User: How does a small protein grip a site that mixes exposed strand backbone, greasy side chains and charged loops? The target is a sulfatase-modifying factor enzyme-like domain-containing protein from Gammaproteobacteria, and the design is an 86-residue minibinder.

Target: MNVSWDEATAYTKWLSRQTGHKYRLPAEDEWEYAARAGTETSYWWGNEVSSNRANCDGCGSQWDYKQTAPVGSFSPNPWGLYDTAGNVWEWTCSVYEMEYEGAEQRCVHKKENSHNHLFTLRGGSWADKTDVVRSASRVGWTRLGYDKDGGFRLVRE

Starting binder: RPPYGVRFRVEPPDEGAPVRPSPAQRALHRRIHALIERELDRLSADEFVARLRDLAARGPPDAIVTVERDPGTGNVEIVVRLLPPQ

Predicted complex (target, then binder):
């Protein structure tokens, strides 16, 4: 965590070489699909934020609005994924566009070299309010940007 | 690395609804993207915020632009809230 898009992407390439399997960042639509785990509600557990289900400002965790929580502090979603609401924003390999016109389904090709492009992150963080950690929430960060409220997870192909 | 990063989020009028911007809202969004892509490396954070606020002042009344700087990291945070059509 606290990594740029470039650093996260480099890690996936390094891990792919070390293991012989292809790892990458998820596309934006892949991330949301997994986070929802079959639901269309605001959060995977329902339409109410409840208390102590996630780490965010107003989520009722012991870490909210202060810092990240350790992995496993909250229940996983029905597909076994942890922290898909709150804790840290998570990089995707998709460019950020206001409208869903296909970029959310694609990873950026390496030929696209603007280092000031915005890439989509999902999930919200410990520093965000409850409405920002909903499954549908999105942000775009510049690819070299980073902060304590950002991280990533991997897809294995 | 640039000395600061940009975070940009568009808030639709309804949660989960597709964003369906007016032409003026789309133009504002495109101009913000262009400012980020073309100017970020050449501007201080204060200069970037000033350019952004000037751009927003010429934007449509149905797009509310909020700009904040994180004093700890220096990152610029931009939220564009789209108001519903009339």
């Amino acid at each position: 965590m606290n990594v740029s898009w470039d650093e996260a992407t480099a890690y996936t390439k390094w891990l792919s070489r070390q293991t012989g399997h292809k790892y990458r960042l998820p596309a934006e639509d892949e991330w949301e699909y997994a986070a929802r785990a079959g639901t269309e509600t605001s959060y995977w557990w329902g339409n109410e934020v409840s208390s102590n289900r996630a780490n965010c400002d107003g989520c009722g965790s012991q870490w909210d609005y202060k810092q990240t929580a350790p992995v496993g502090s909250f229940s996983p979603n029905p597909w076994g994924l942890y922290d898909t609401a709150g804790n840290v924003w998570e990089w995707t390999c998709s460019v950020y566009e206001m409208e869903y016109e296909g970029a959310e389904q694609r990873c950026v090709h390496k030929k696209e070299n603007s280092h000031n492009h915005l890439f989509t992150l999902r999930g919200g963080s410990w520093a965000d309010k409850t409405d920002v950690v909903r499954s549908a929430s999105r942000v775009g960060w510049t690819r070299l940007g980073y902060d304590k409220d950002g991280g990533f997870r991997l897809v294995r192909e | 690395r640039p000395p600061y990063g940009v975070r940009f989020r568009v808030e639709p009028p309804d949660e989960g609804a597709p964003v369906r911007p007016s032409p003026a809202q789309r133009a504002l969004h495109r101009r913000i993207h262009a400012l980020i892509e073309r100017e970020l490396d050449r501007l201080s954070a204060d200069e970037f915020v000033a350019r952004l606020r000037d751009l927003a002042a010429r934007g449509p009344p149905d797009a509310i632009v909020t700009v904040e700087r994180d004093p700890g990291t220096g990152n610029v945070e931009i939220v564009v809230r789209l108001l519903p059509p009339q």

Model: It has to satisfy backbone hydrogen bonds, cover nonpolar surface and find partners for any charges it buries. Here the binder's first strand pairs with target G140 and T142, while its first helix lies across target M98 and L118. All structures and binding effects discussed here are computed, not measured. Each step mutates the parent, meaning the best design so far.

User: Binder E37, on that helix, hydrogen-bonds to and packs against target H117. Is E37R something I'd regret ordering, binding-wise?

Model: Not really; predicted binding is about unchanged. Arginine keeps both interactions and adds a backbone hydrogen bond with target N116, though the binder's N-terminus loses contacts. The position seems to accept either charge. The parent stays.

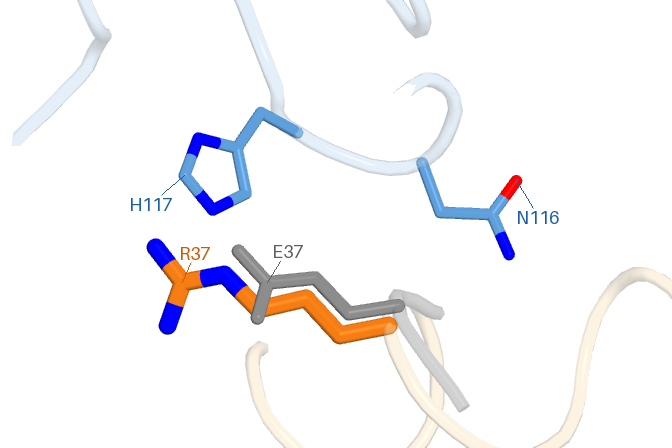
E37R beside target N116 and H117, with the old side chain gray, the new one orange and target residues blue. Each close-up shows one of several predicted models, with close polar atoms joined by dashes; the discussion ignores those that don't recur across predictions.

User: Binder D41, further along the helix, hydrogen-bonds to target N116. Would you expect D41L to destabilise the complex?

Model: No, predicted stability stays much the same. Leucine makes no steady target contact, so the bond appears dispensable, perhaps because water competes for it. D41 is retained.

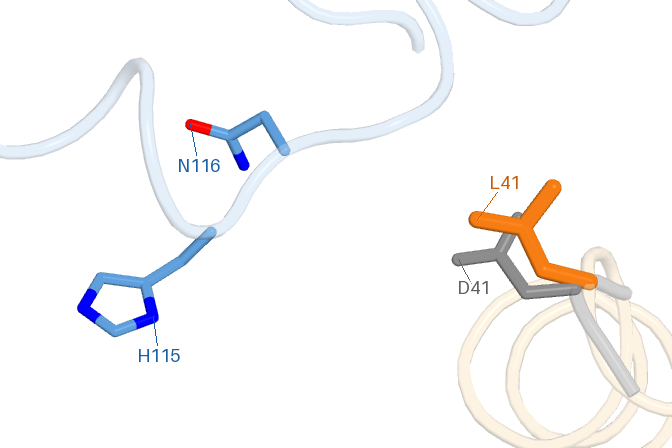
D41L with target H115 and N116.

User: Binder strand residue R9 packs on target R138 and V139. Binder loop residue E15 hydrogen-bonds to target S42 and forms a salt bridge with R134. In the model, do R9H and E15M together tighten or loosen the complex?

Model: Neither; the modelled complex holds about as well. Histidine keeps the V139 contact, while methionine only grazes target D131, R134 and S137. The salt bridge may be worth little, as exposed ones often are. Neither mutation is kept.

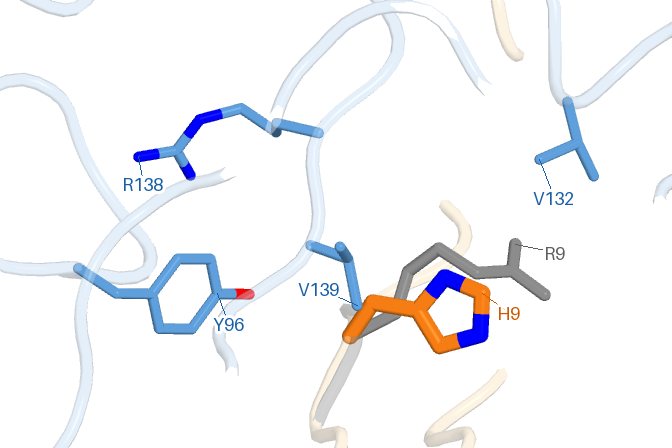
R9H with target Y96, V132, R138 and V139.

User: Binder helix residue I36 rests on target L118. Would I36L, with E15Q at the salt bridge, hurt how this binder sticks?

Model: No, likely no real effect. Leucine still covers L118 and adds a backbone hydrogen bond with target N116. Glutamine stays against target R134, with a backbone hydrogen bond replacing the charge pairing. Both swaps roughly preserve size, which may explain the tolerance. The parent stands.

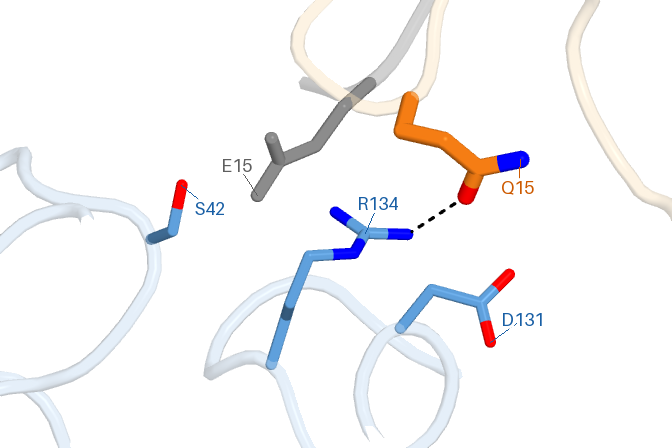
E15Q with target S42, D131 and R134.

User: Binder V6 pairs its backbone with target T142 and packs against it, and binder L40 rests on target N116. Does binding get worse or better with V6Q and L40Q?

Model: Much worse, the prediction says, and the pair is dropped. The model no longer places the binder with confidence, so there are no new contacts to interpret. Replacing nonpolar side chains with polar ones might disrupt the interface or the binder's own fold, but neither mutation can be singled out.

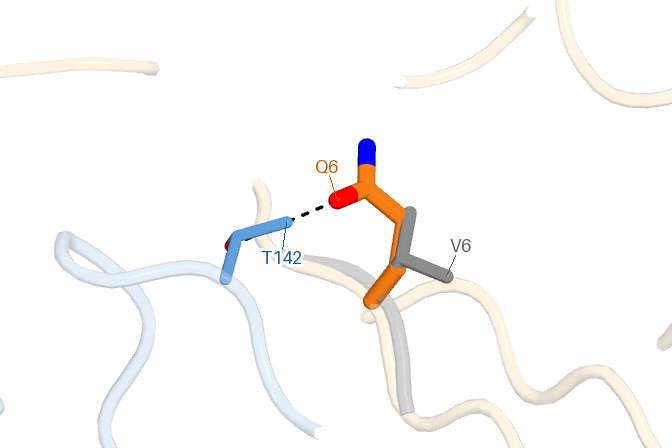
V6Q with target T142.

User: Would I regret ordering E15V alone, given that glutamate's links to target S42 and R134?

Model: Not really; computed binding hardly moves. Valine packs on target D131 and R134, again suggesting that this position needs no negative charge. E15 stays.

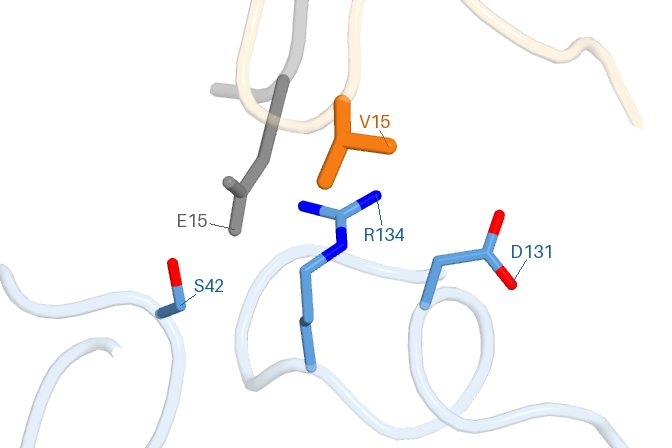
E15V with target S42, D131 and R134.

User: Binder loop residue P21 packs on target M98 and E99, and helix residue H29 also touches M98. Would you expect P21A with H29Y to destabilise the complex?

Model: No, the complex is predicted to be stabilised, and this becomes the parent. Both new residues pack on M98, alanine makes a backbone hydrogen bond with E99, and binder V19 now reaches E99 too. Removing proline frees a backbone NH, while tyrosine offers methionine a larger ring. Either could contribute.

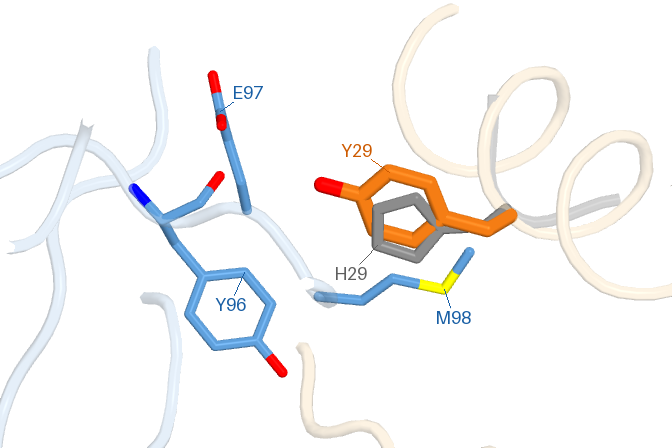
H29Y with target Y96, E97 and M98.

User: Now binder Y29 sits on target M98, and E37 only brushes target S114, N116 and H117. Do Y29L and E37Q tighten or loosen the modelled complex?

Model: They loosen it in the model, so both are discarded. Glutamine hydrogen-bonds to S114 and packs on H117. Leucine still touches M98, but binder V10 and V19 lose it, and V10 loses its bond to target Y96. The aromatic ring may help organise this patch, though the pair doesn't isolate that.

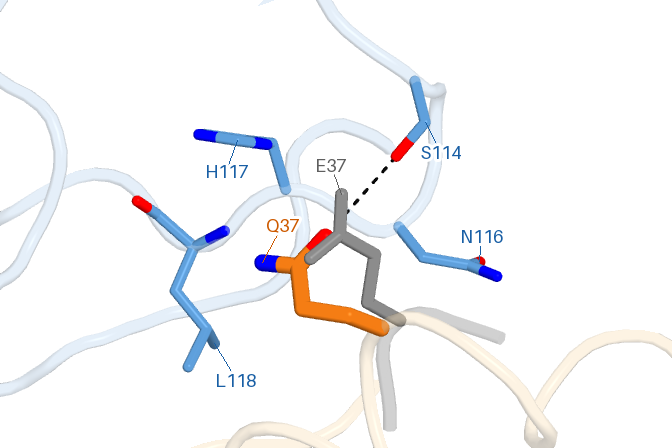
E37Q with target S114, N116, H117 and L118.

User: In this parent, binder V6 holds target T142 through backbone hydrogen bonds, and R9 packs on target V139. Would V6A with R9F hurt binding?

Model: Yes, they're predicted to hurt, and are not kept. Alanine preserves the backbone bonds, and phenylalanine packs on target R138 and V139, so the contacts don't explain the decline. One possibility is that alanine supports a strand less well than branched valine.

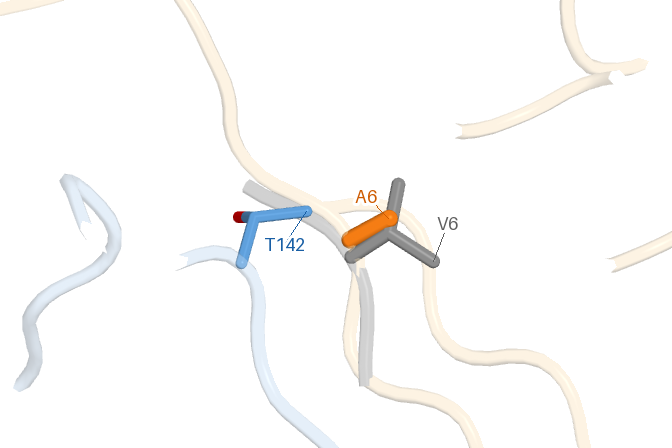
V6A with target T142.

User: Does binding get worse or better with just R9M, at that same contact with target V139?

Model: Most likely neither. Methionine packs on V139 and also reaches target W89. Arginine probably serves here through its hydrocarbon stem, which methionine can mimic. The parent is unchanged.

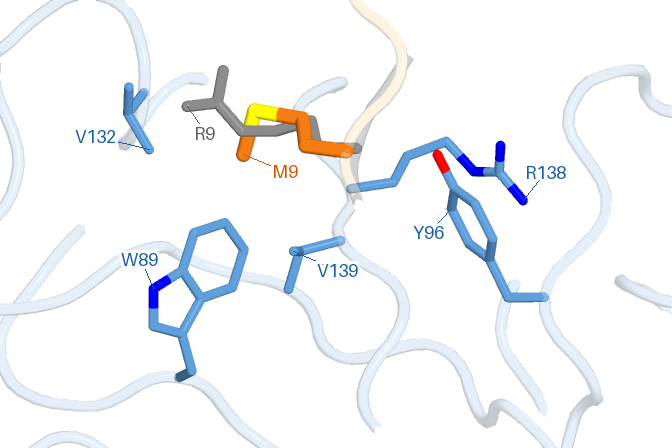
R9M with target W89, Y96, V132, R138 and V139.

User: Binder E15 still pairs with target R134, and binder loop residue R20 scarcely reaches target E99. Is E15D with R20Q an order I'd regret?

Model: Not really; predicted binding is similar. The shorter aspartate keeps the salt bridge, and glutamine remains at the fringe of E99. Little changes chemically at the interface, and neither is carried forward.

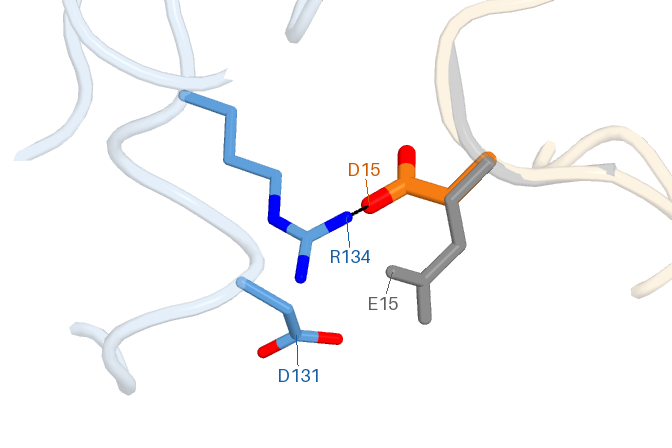
E15D with target D131 and R134.

User: Binder N75, on the third strand, lightly touches target Y146 and D147. Would you expect N75Q to destabilise the complex?

Model: No, stability likely stays the same. The longer amide hydrogen-bonds to the backbone of Y146, while binder R1 loses its contacts with target E7 and Y146. These changes may offset each other. N75 remains.

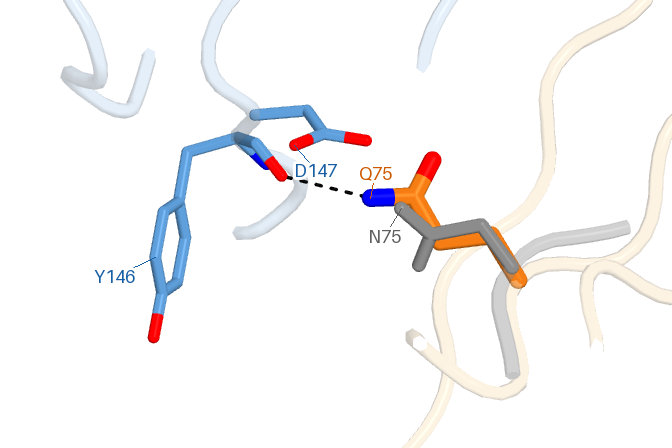
N75Q with target Y146 and D147.

User: Binder G5, on the first strand, makes only glancing contact with target T142. In the model, does G5L tighten or loosen the complex?

Model: It tightens the modelled complex and becomes the parent. Leucine packs on target W141 and G145, and binder N75 gains a hydrogen bond to target D147, although binder R1 and P2 lose contacts. Leucine plausibly fills nonpolar space beside the tryptophan that glycine leaves empty.

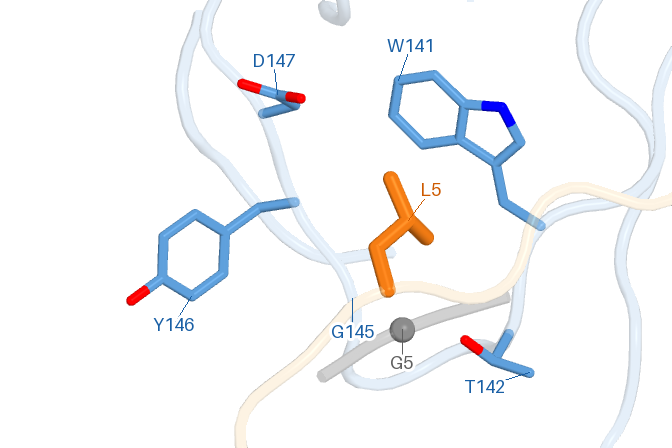
G5L with target W141, T142, G145, Y146 and D147.

User: Binder R7 lies on target W141 and forms salt bridges with D147 and D149. Binder helix residue H33 just skims target Y96 and L118. Would R7Y with H33I hurt how it sticks?

Model: Yes, the pair is predicted to hurt, so the parent stays. Tyrosine keeps the W141 packing but offers the aspartates only neutral hydrogen bonds, and isoleucine hardly reaches L118. Losing a positive charge beside that acidic patch is a plausible cause, though H33I may share the blame.

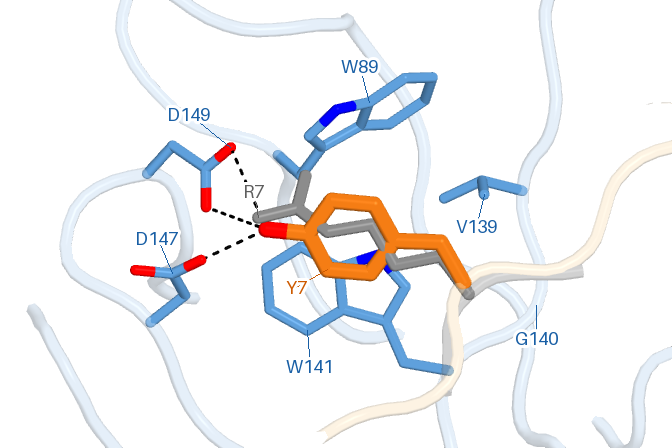
R7Y with target W141, D147 and D149 among the surrounding residues.

User: With binder E15 contacting target S42 and R134, and H33 still only skimming the target, does binding get worse or better with E15W and H33Q?

Model: Better, most likely, and both enter the parent. Tryptophan spreads over target R134, A136 and S137. Glutamine hydrogen-bonds to target E97, on which binder Y29 now packs as well. A broad ring may cover surface that smaller residues at 15 miss, but the new polar contact could matter as much.

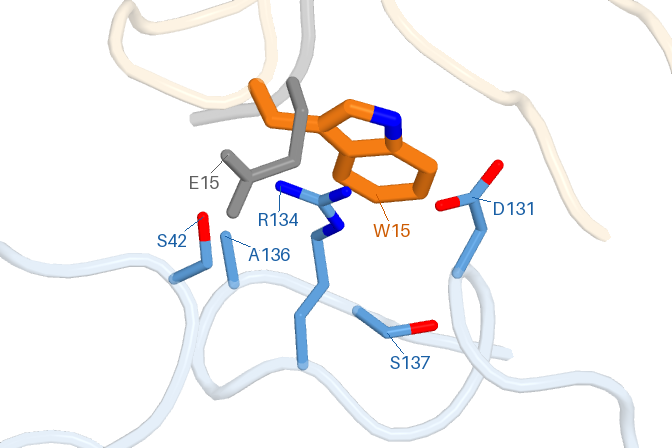
E15W with target S42, D131, R134, A136 and S137.

User: Binder L5 packs on target W141 and G145. Is L5R something I'd regret ordering?

Model: Probably; predicted binding gets worse. Arginine keeps G145 and hydrogen-bonds to the backbone of target L144, but leaves W141, and binder V6 stops packing on target T142. The polar bond seems a poor trade for that packing. L5 stays.

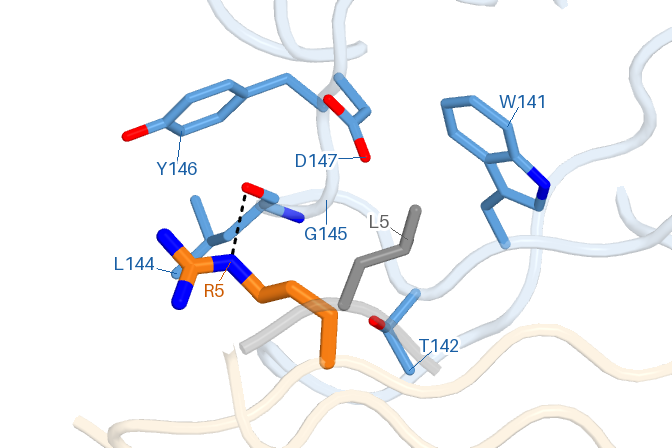
L5R with target W141, T142, L144 and G145 among the surrounding residues.

User: Would you expect L5W, in that same spot against target W141 and G145, to destabilise the complex?

Model: Yes, it is likely destabilised, and leucine is retained. Tryptophan lies on target L144, G145 and Y146 instead of W141, and binder V6 again loses its packing on target T142. Binder D70 also comes near like-charged target D147. Fit seems to matter here more than hydrophobic bulk.

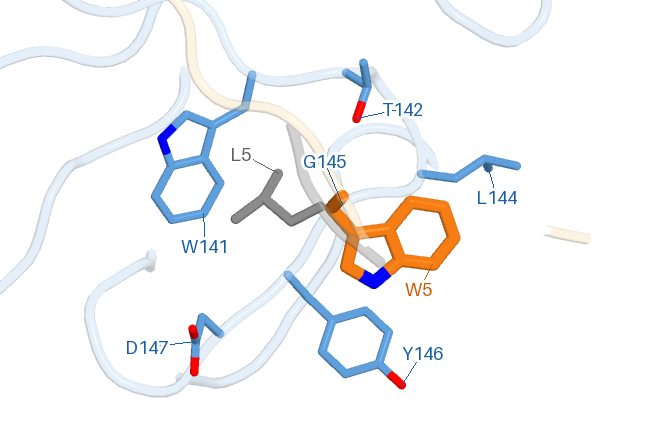
L5W with target W141, L144, G145 and Y146 among the surrounding residues.

User: Binder V6 pairs with and packs on target T142. Binder Y29 now packs on target E97 and M98, hydrogen-bonding to E97 and the backbones of Y96 and M98. Do V6M and Y29R tighten or loosen the modelled complex?

Model: They loosen it greatly in the model and are rejected. Methionine keeps the T142 contacts. Arginine holds M98 and forms a salt bridge with target E99, but gives up Y96 and E97. The binder shifts position, and its V10 loses the bond to Y96. Tyrosine's network may help seat the helix, though V6M could also be responsible.

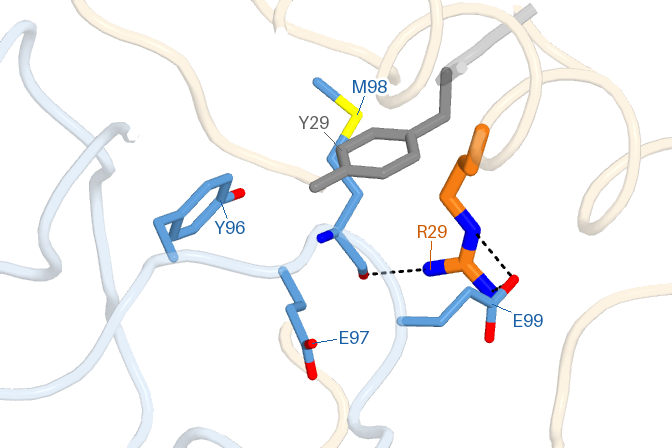
Y29R with target Y96, E97, M98 and E99.

User: Which design comes out best overall?

Model: The one carrying G5L, E15W, P21A, H29Y and H33Q. Its predicted binding is far better than the start's, and its interface is modelled with confidence.

Final binder: RPPYLVRFRVEPPDWGAPVRASPAQRALYRRIQALIERELDRLSADEFVARLRDLAARGPPDAIVTVERDPGTGNVEIVVRLLPPQ

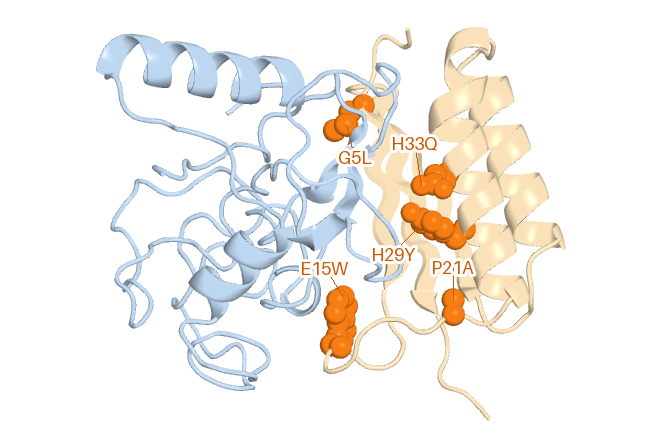
The whole final complex, with the target pale blue, the binder pale orange and side chains that differ from the start as orange spheres.

User: So what does this target want from a binder?

Model: The predictions favor a strand that pairs through binder V6 and F8 with target T142 and G140. Beside it they favor a medium-sized nonpolar residue at binder 5, against target W141, and arginine at 7, facing target D147 and D149.

They also favor surrounding target M98 with binder V10, V19, A21, R26 and Y29. Tyrosine at 29 supplies both a ring and hydrogen bonds, while binder R30 and Q33 give target E97 polar partners and R26 pairs with target E99. Tryptophan at binder 15 covers the target's R134 loop, and binder F8 and I36 cover target L118. The benefits at 15, 21, 29 and 33 all come from paired mutations, so individual credit is uncertain.

Binder positions 37 and 41 look tolerant, as does 9 toward methionine or histidine, and extra hydrogen bonds at the rim bring little predicted gain. The predictions argue against arginine or tryptophan at 5. Replacing V6, R7 or Y29 also looks risky, since every variant doing so fares worse in the model, although each carries a second mutation.